User: The target is a RimJ/RimL family protein N-acetyltransferase from Arachidicoccus, possibly just one domain of it, and the binder is a nanobody.

Target sequence: MAASIPFILVPFGQGDYADFRLLTQSDRVMEMITGSALSEAESKVHFEKVLQQNSIAPGFGNFKIINEQNQEFIGLAKLVLETADDKEVEIGFMLTESYQGKGIATEATRRLLETAGAQKTLTRVKAILDPQNKASRKILVGAGFVSEFVGEIDGLPGEVMSLLL

Starting nanobody: QVQLQESGGGLVQAGSSLRLACAATGSTFKFHFMGWYRQAPGKQRGMVAIIDDDGITDYADSVKGRFTISRDNAKNTVYLQMNSLKPEDTATYYCHASTGSIFSPIAGSYSYWGQGTQVTVSS

Folding the sequences together gives this model.
């Protein structure tokens, strides 16, 4: 059974920094992503790139996850291309602490994989994660991802998981 | 092992320019953020400018239009061009570099500081 909380995915826009900051200011949210909360300045620089990624191709980029019943911000889900011509896309998610463990990332992943599968030029979906991020790994394995690489990424211990389309 | 070495500080008159440089050595880390912070006597250390590995920047309001941050990723070096210097810019300037990024979500958060370089702007 997928998540019981109804939600929608809406692209991040210029006015959404406050929602984004809810994620980046939290040590608990960021623990398995960057190790700790971002400073305000780091968060602003990250947000600019979040917006730039939304301009690469329609239907791709970074999305707000919004509780459909009460309009609360739940988190970020992404389906990101480096360039419009890429044959692979990166999937990812970050949820606010109160919305974790409720099946939301699992269902968001399912919806984004449907989008990726509909794009015939794509051959693979990848996810990059800390090898110790057991919660995200469980979601990705459940969606059919397999471990492709465990090792040094940018000088840090990392993992790439992938799904062939 | 990781060392941040600043250079380019000094004593100058108001209206002058200085260029600070900071090289990061001793690691294979990709530093997502590099930046400059400053601390005047009796004040808290504050952000002056930061730059990510794609060249996206943020500046303190007090330096916008006068200071420019740039970096050379191949050399792991960050620069601060400081124009139209004012006595209020007098401070110890610290180089900072960190690895954390949501675009490479690996929970190794390493953050390094230089020892600081003095910039003194006389009226």

Where does the nanobody sit?

Advisor: Its CDR1 and CDR2 loops lie along the target helix bearing Glu42, Val45, His46 and Lys49, with CDR1 also reaching the Asp154–Leu156 loop. CDR3 runs between them, meeting target Ile33, Ile128 and Asp130. Every structure and every gain, loss or tie here is a computed estimate, not a measurement.

Numbering is sequential along each chain, not by an antibody scheme. Mutated residues are always the nanobody's, and those they touch are the target's. Each round builds on, and is compared with, the best design so far.

User: The first round is Ser101Asn in CDR3, where serine only grazes Ile33, Thr34 and His46. What happens?

Advisor: The mutant is expected to be a stronger binder, and Asn101 is kept. It grazes the same residues, while binder Ile102 loses some contacts, so the interface doesn't explain the gain.

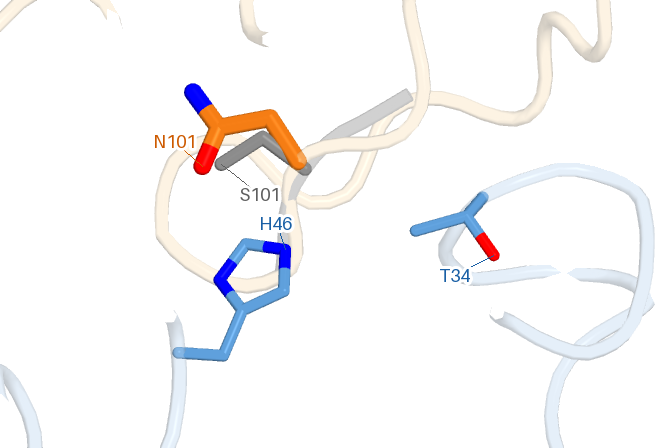
Ser101Asn near Thr34 and His46, with the old side chain gray, the new one orange and target residues blue. The close-ups each come from a single predicted structure, whose polar contacts are dashed; the discussion ignores those that don't recur across predictions.

User: Next come Ile56Gln, Asp58Ile and Phe103Gln. Ile56 rests on Val45, Glu48 and Lys49, Asp58 skims Ala41, Lys44 and Val45, and Phe103 lies against His46, Lys49, Val50 and Gln53.

Advisor: The set is predicted to be very harmful, and no reliable binding arrangement emerges. Making two hydrophobic helix contacts polar may be responsible, though no mutation is isolated.

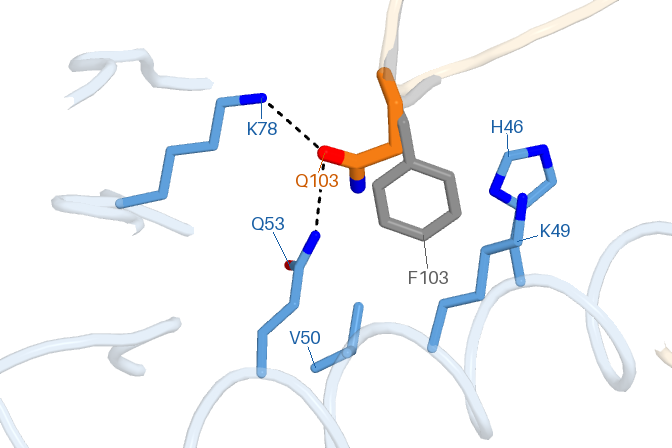
Phe103Gln with target His46, Lys49, Val50 and Gln53.

User: What about Asp58Ala with Gly108Asn? Asp58 only skims the helix, and Gly108 has a backbone hydrogen bond with Thr34.

Advisor: Together they are predicted to be helpful, and both carry forward. Ala58 just brushes Val45, Asn108 settles against Leu156, and binder Gly100 gains a backbone hydrogen bond to His46. Shedding a charge or adding packing could each contribute.

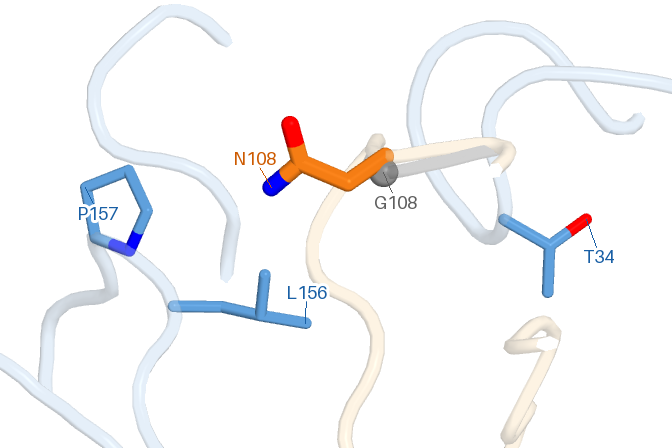
Gly108Asn with target Thr34, Leu156 and Pro157.

User: And Thr28Asn with Ser104Tyr? Thr28 is just within reach of Gly155, and Ser104 of Ile128, Ile153 and Asp154.

Advisor: This design is expected to be a much weaker binder. Asn28 stays peripheral. Tyr104 presses on Ile128 and Ile153, but binder Gly100, Ile106 and Asn108 lose contacts, suggesting that the ring unsettles this CDR3.

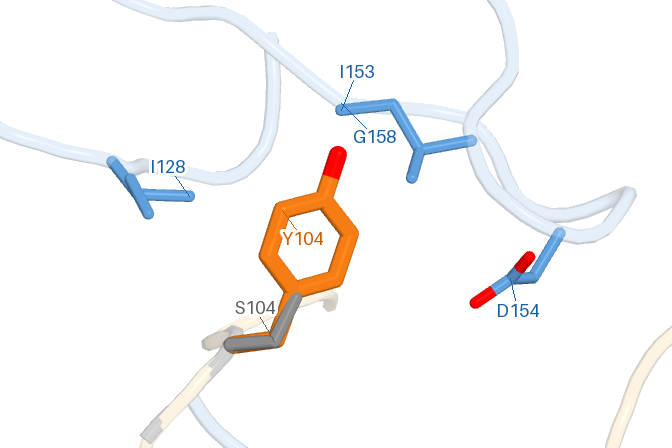
Ser104Tyr with target Ile128, Ile153 and Asp154.

User: Phe33 in CDR1 covers Glu42, Val45 and His46. How does Phe33Ile fare?

Advisor: It is predicted to be harmless, with no gain, so phenylalanine stays. Isoleucine lets go of Glu42 but holds Val45 and His46, so a nonaromatic hydrophobic group apparently suffices.

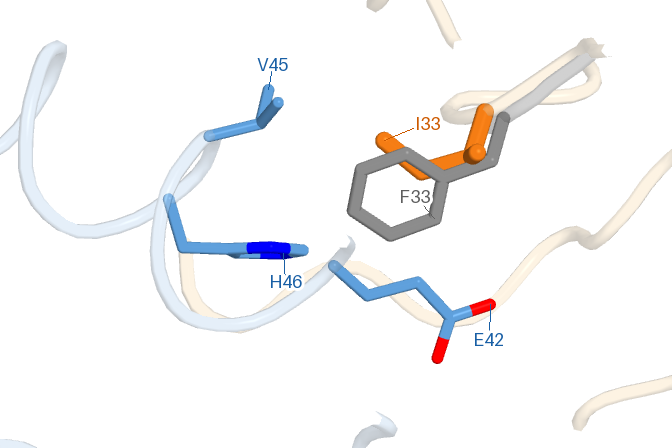
Phe33Ile with target Glu42, Val45 and His46.

User: Phe29, also in CDR1, lies on Gly155 and Leu156. What about Phe29Leu?

Advisor: A weaker binder is expected. Leucine touches the same residues, but perhaps covers the loop less well than a broad, flat ring.

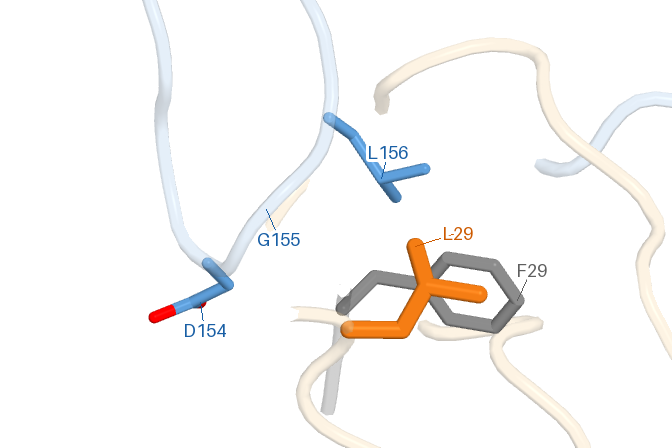
Phe29Leu with target Asp154, Gly155 and Leu156.

User: Ala107 sits against Met32 and Asp130, its backbone hydrogen-bonded to Asp130. What does Ala107Gln do?

Advisor: It is predicted to be very harmful. Those contacts survive, though binder Ser109 loses a hydrogen bond to Ser36. The contacts explain little; room for a longer side chain may be limited.

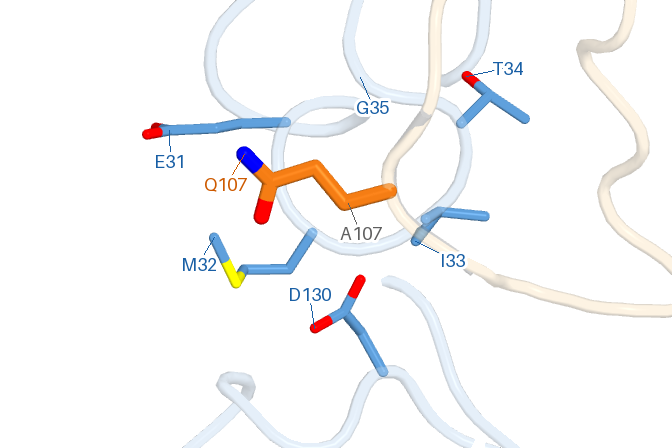
Ala107Gln with target Met32, Gly35 and Asp130.

User: Tyr110 leans on Leu156. And Tyr110Lys?

Advisor: Expect a far weaker binder. Lysine still reaches Leu156, but binder Ile106 comes away from Ile153 and Gly158. A flexible, charged chain probably supports this hydrophobic patch poorly.

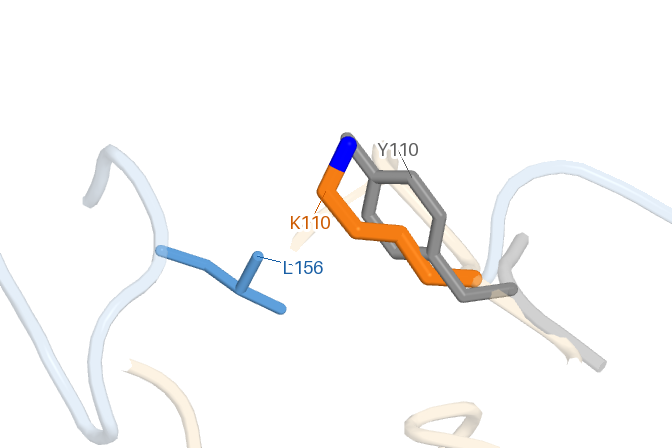
Tyr110Lys with target Leu156.

User: Back to Phe29, on Gly155 and Leu156: what about Phe29His?

Advisor: The mutation is predicted to be harmful. Histidine keeps Leu156 but loses Gly155. Taken with leucine, this suggests that the site prefers a ring that is also hydrophobic.

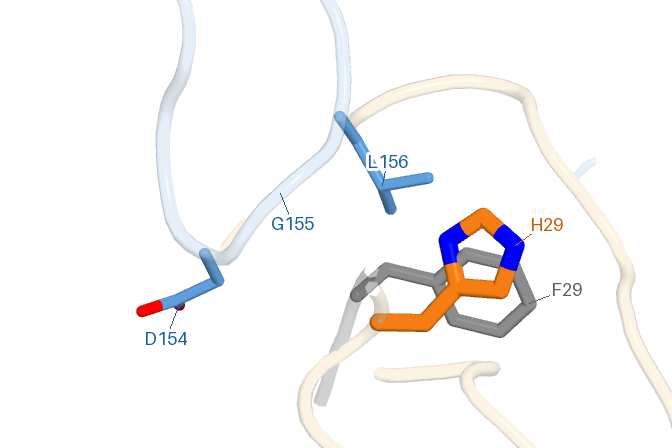
Phe29His with target Asp154, Gly155 and Leu156.

User: Now Thr28Tyr, Phe29His and Ile102Ser. Thr28 grazes Gly155, Phe29 covers Gly155 and Leu156, and Ile102 nestles among Phe20, Ile33 and His46.

Advisor: The result is expected to be a much weaker binder, and the model cannot place it reliably. His29 alone costs less, so the others probably add to the loss, plausibly because serine leaves a hydrophobic pocket unfilled.

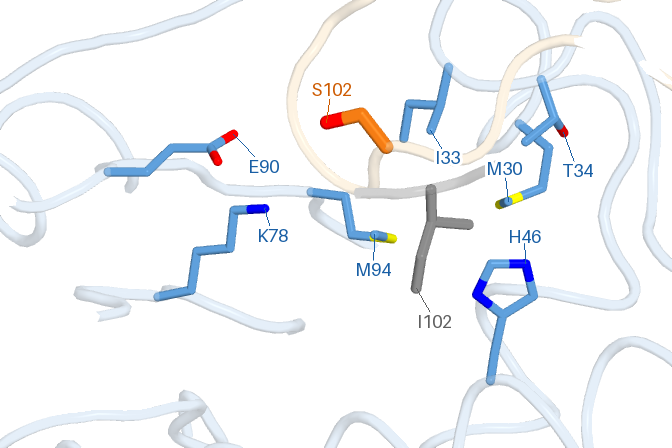
Ile102Ser with target Ile33, His46 and Met94.

User: Pro105 contacts Ile33 and Ile128 and has a backbone hydrogen bond with Asp130. What about Pro105Gly?

Advisor: That is predicted to be very harmful. Glycine keeps the hydrogen bond but loses both isoleucines. Proline likely supplies both nonpolar surface and loop rigidity.

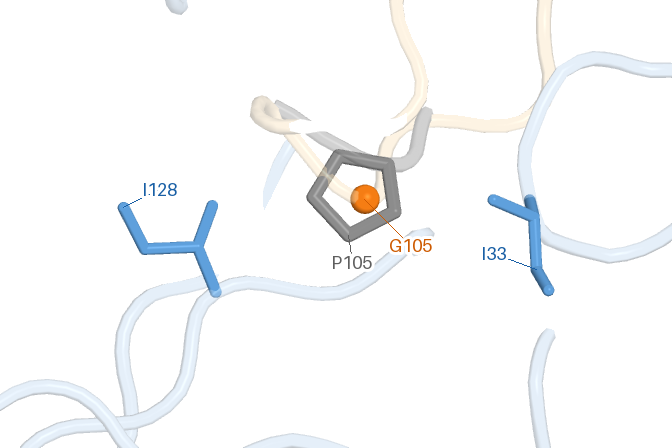
Pro105Gly with target Ile33 and Ile128.

User: And Ile102Gly with Pro105Leu, replacing the residues that hold Phe20, Ile33, His46 and Ile128?

Advisor: A far weaker binder is expected. Gly102 hardly touches its pocket. Leu105 shifts onto Leu129 and adds a backbone hydrogen bond with Ile128, which apparently cannot offset the lost packing. Either mutation could dominate.

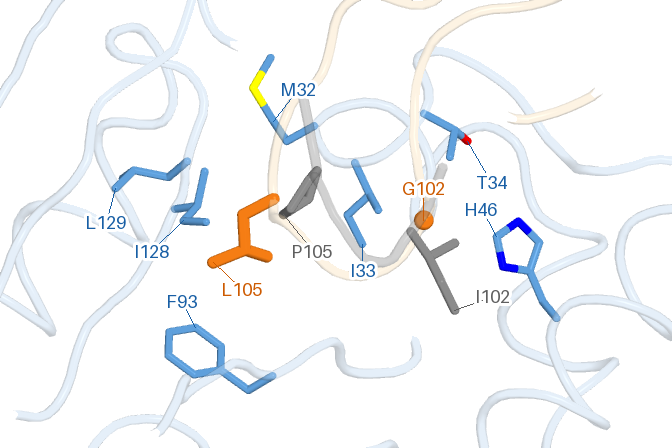
Pro105Leu and Ile102Gly with target Ile33, His46, Ile128 and Leu129.

User: Asp54 forms a salt bridge with Lys49, and Phe103 spans His46, Lys49, Val50 and Gln53. What do Asp54Lys and Phe103His do?

Advisor: The pair is predicted to be very harmful. Lys54 finds no lasting contact, and His103 retains only Lys49. Charge repulsion and lost helix coverage are both plausible causes.

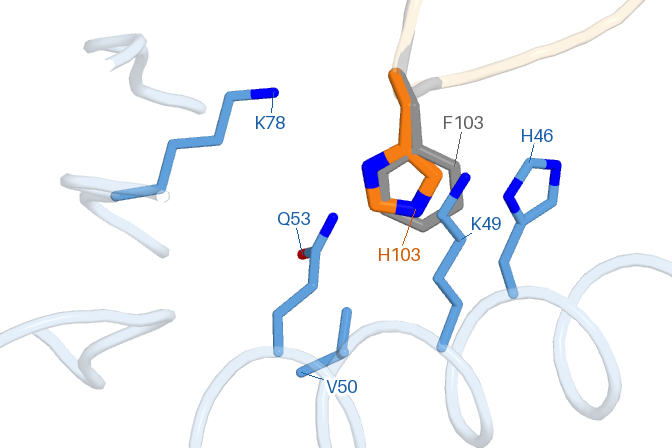
Phe103His with target His46, Lys49, Val50 and Gln53.

User: Next are Thr28Asn, Gly100Leu and Ser104Tyr. Thr28 grazes Gly155, Gly100's backbone bonds to His46, and Ser104 skims Ile128, Ile153 and Asp154.

Advisor: This is expected to be a stronger binder, and it becomes the best design so far. Leu100 fits against Thr34, Leu38 and Glu42. Tyr104 contacts Ile128, Ile153, Leu156 and Pro157, hydrogen-bonding to the backbone of the last two. Asn28 remains peripheral, and binder Lys30 leaves Asp154.

Without Leu100, the other two mutations give a large predicted loss, so leucine makes the difference in this combination, perhaps by seating CDR3 so that the tyrosine fits.

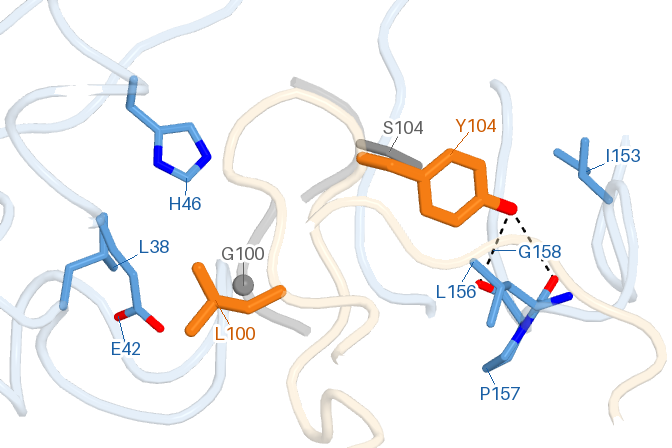
Ser104Tyr and Gly100Leu with target Leu38, Glu42, Leu156 and Pro157.

User: What about Tyr104His, replacing that ring among Ile128, Ile153, Leu156 and Pro157?

Advisor: It is predicted to be harmless but no better, so tyrosine stays. Histidine keeps Ile153, Leu156 and the hydrogen bond to Pro157's backbone, which seems to be enough.

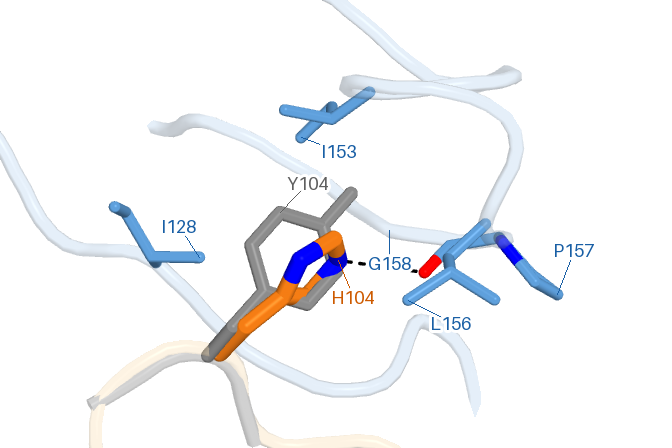
Tyr104His with target Ile153, Leu156 and Pro157.

User: Asn101 only brushes Ile33, Thr34 and His46. And Asn101Ile?

Advisor: The mutant is expected to be a much weaker binder. The nanobody shifts, putting Ile101 on Leu156, while binder Phe33, Leu100 and Ile102 lose His46, Glu42 and Phe20 respectively. Despite its light contacts, position 101 may shape the loop.

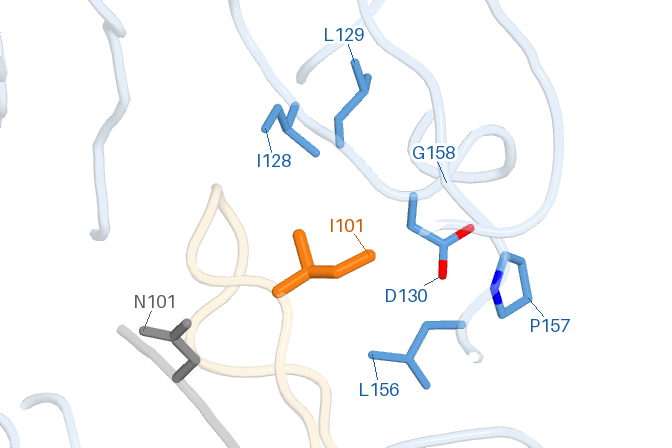
Asn101Ile, with the old binder overlaid on the new pose, near target Ile128, Asp130 and Leu156.

User: Now Asn28Thr, Ile50Asp and Ala107His. Asn28 grazes Asp154 and Gly155, Ile50 covers Ala41, Glu42 and Val45, and Ala107 touches Met32, with backbone bonds to Gly35 and Asp130.

Advisor: Together they are predicted to be very harmful. Thr28 and His107 keep the old contacts, but Asp50 loses its grip on the helix. An acid beside Glu42 is one suspect, and bulk at 107 another.

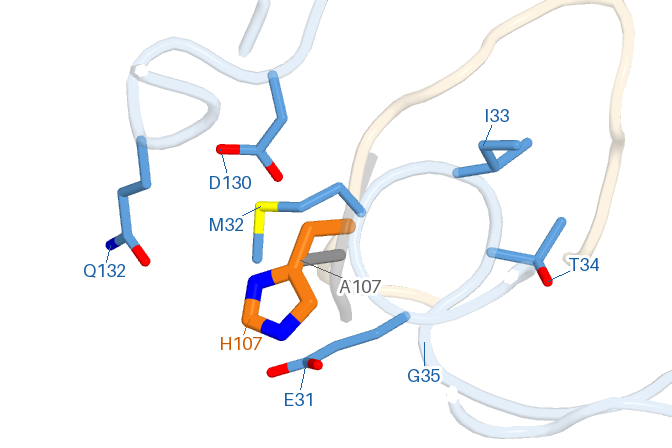
Ala107His with target Met32, Gly35 and Asp130.

User: What about Phe29Trp with Ile102Trp? Phe29 lies on Gly155 and Leu156, while Ile102 contacts Phe20, Ile33, Leu38 and His46.

Advisor: A far weaker binder is expected. Trp29 loses Leu156. Trp102 reaches Thr24, Met30, Leu76 and Met94 but gives up Ile33 and Leu38, and binder Tyr104 comes off Leu156. Either ring may be too large.

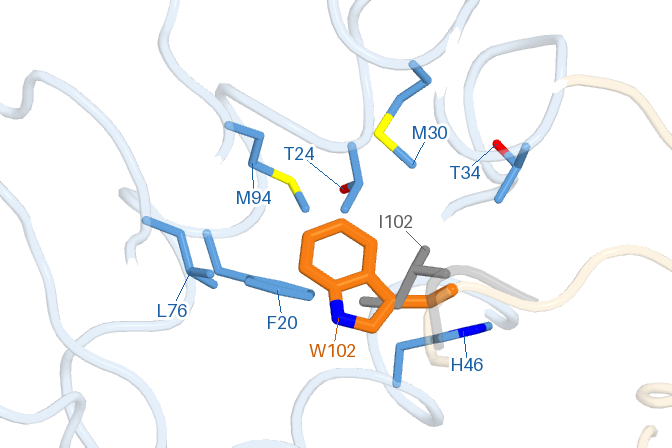
Ile102Trp with target Phe20, Thr24, Met30, Leu76 and Met94.

User: Which design is best overall?

Advisor: The one combining Thr28Asn, Asp58Ala, Gly100Leu, Ser101Asn, Ser104Tyr and Gly108Asn. It is expected to be a much stronger binder than the start, with a confidently modelled interface.

Final nanobody: QVQLQESGGGLVQAGSSLRLACAATGSNFKFHFMGWYRQAPGKQRGMVAIIDDDGITAYADSVKGRFTISRDNAKNTVYLQMNSLKPEDTATYYCHASTLNIFYPIANSYSYWGQGTQVTVSS

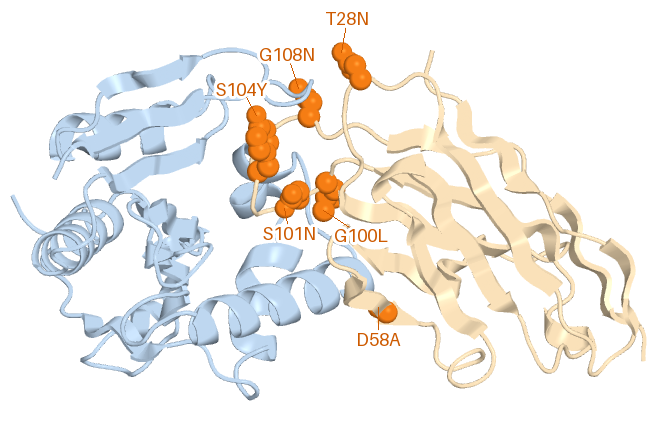
The final complex, with the target pale blue, the binder pale orange and side chains that differ from the start as orange spheres.

User: So what does this target want from a binder?

Advisor: The predictions favor a closely fitted CDR3: Leu100 against target Leu38, asparagine at 101, tyrosine or histidine at 104 alongside Leu100, proline at 105 and a small alanine at 107. They also favor Phe29 and Tyr110 around target Leu156, and accept phenylalanine or isoleucine at 33.

Less certainly, since these change only in combinations, they favor Ile102 in the target's Phe20 pocket, hydrophobic Ile50, Ile56 and Phe103 along its helix, Asp54 opposite its Lys49, and Ala58 with Asn108.

They disfavor isoleucine at 101, glycine at 105, bulk at 107, Tyr104 with Asn28 unless Leu100 is present, and polar replacements for hydrophobic contacts. Extra contacts seem to help only when the rest of the loop stays seated.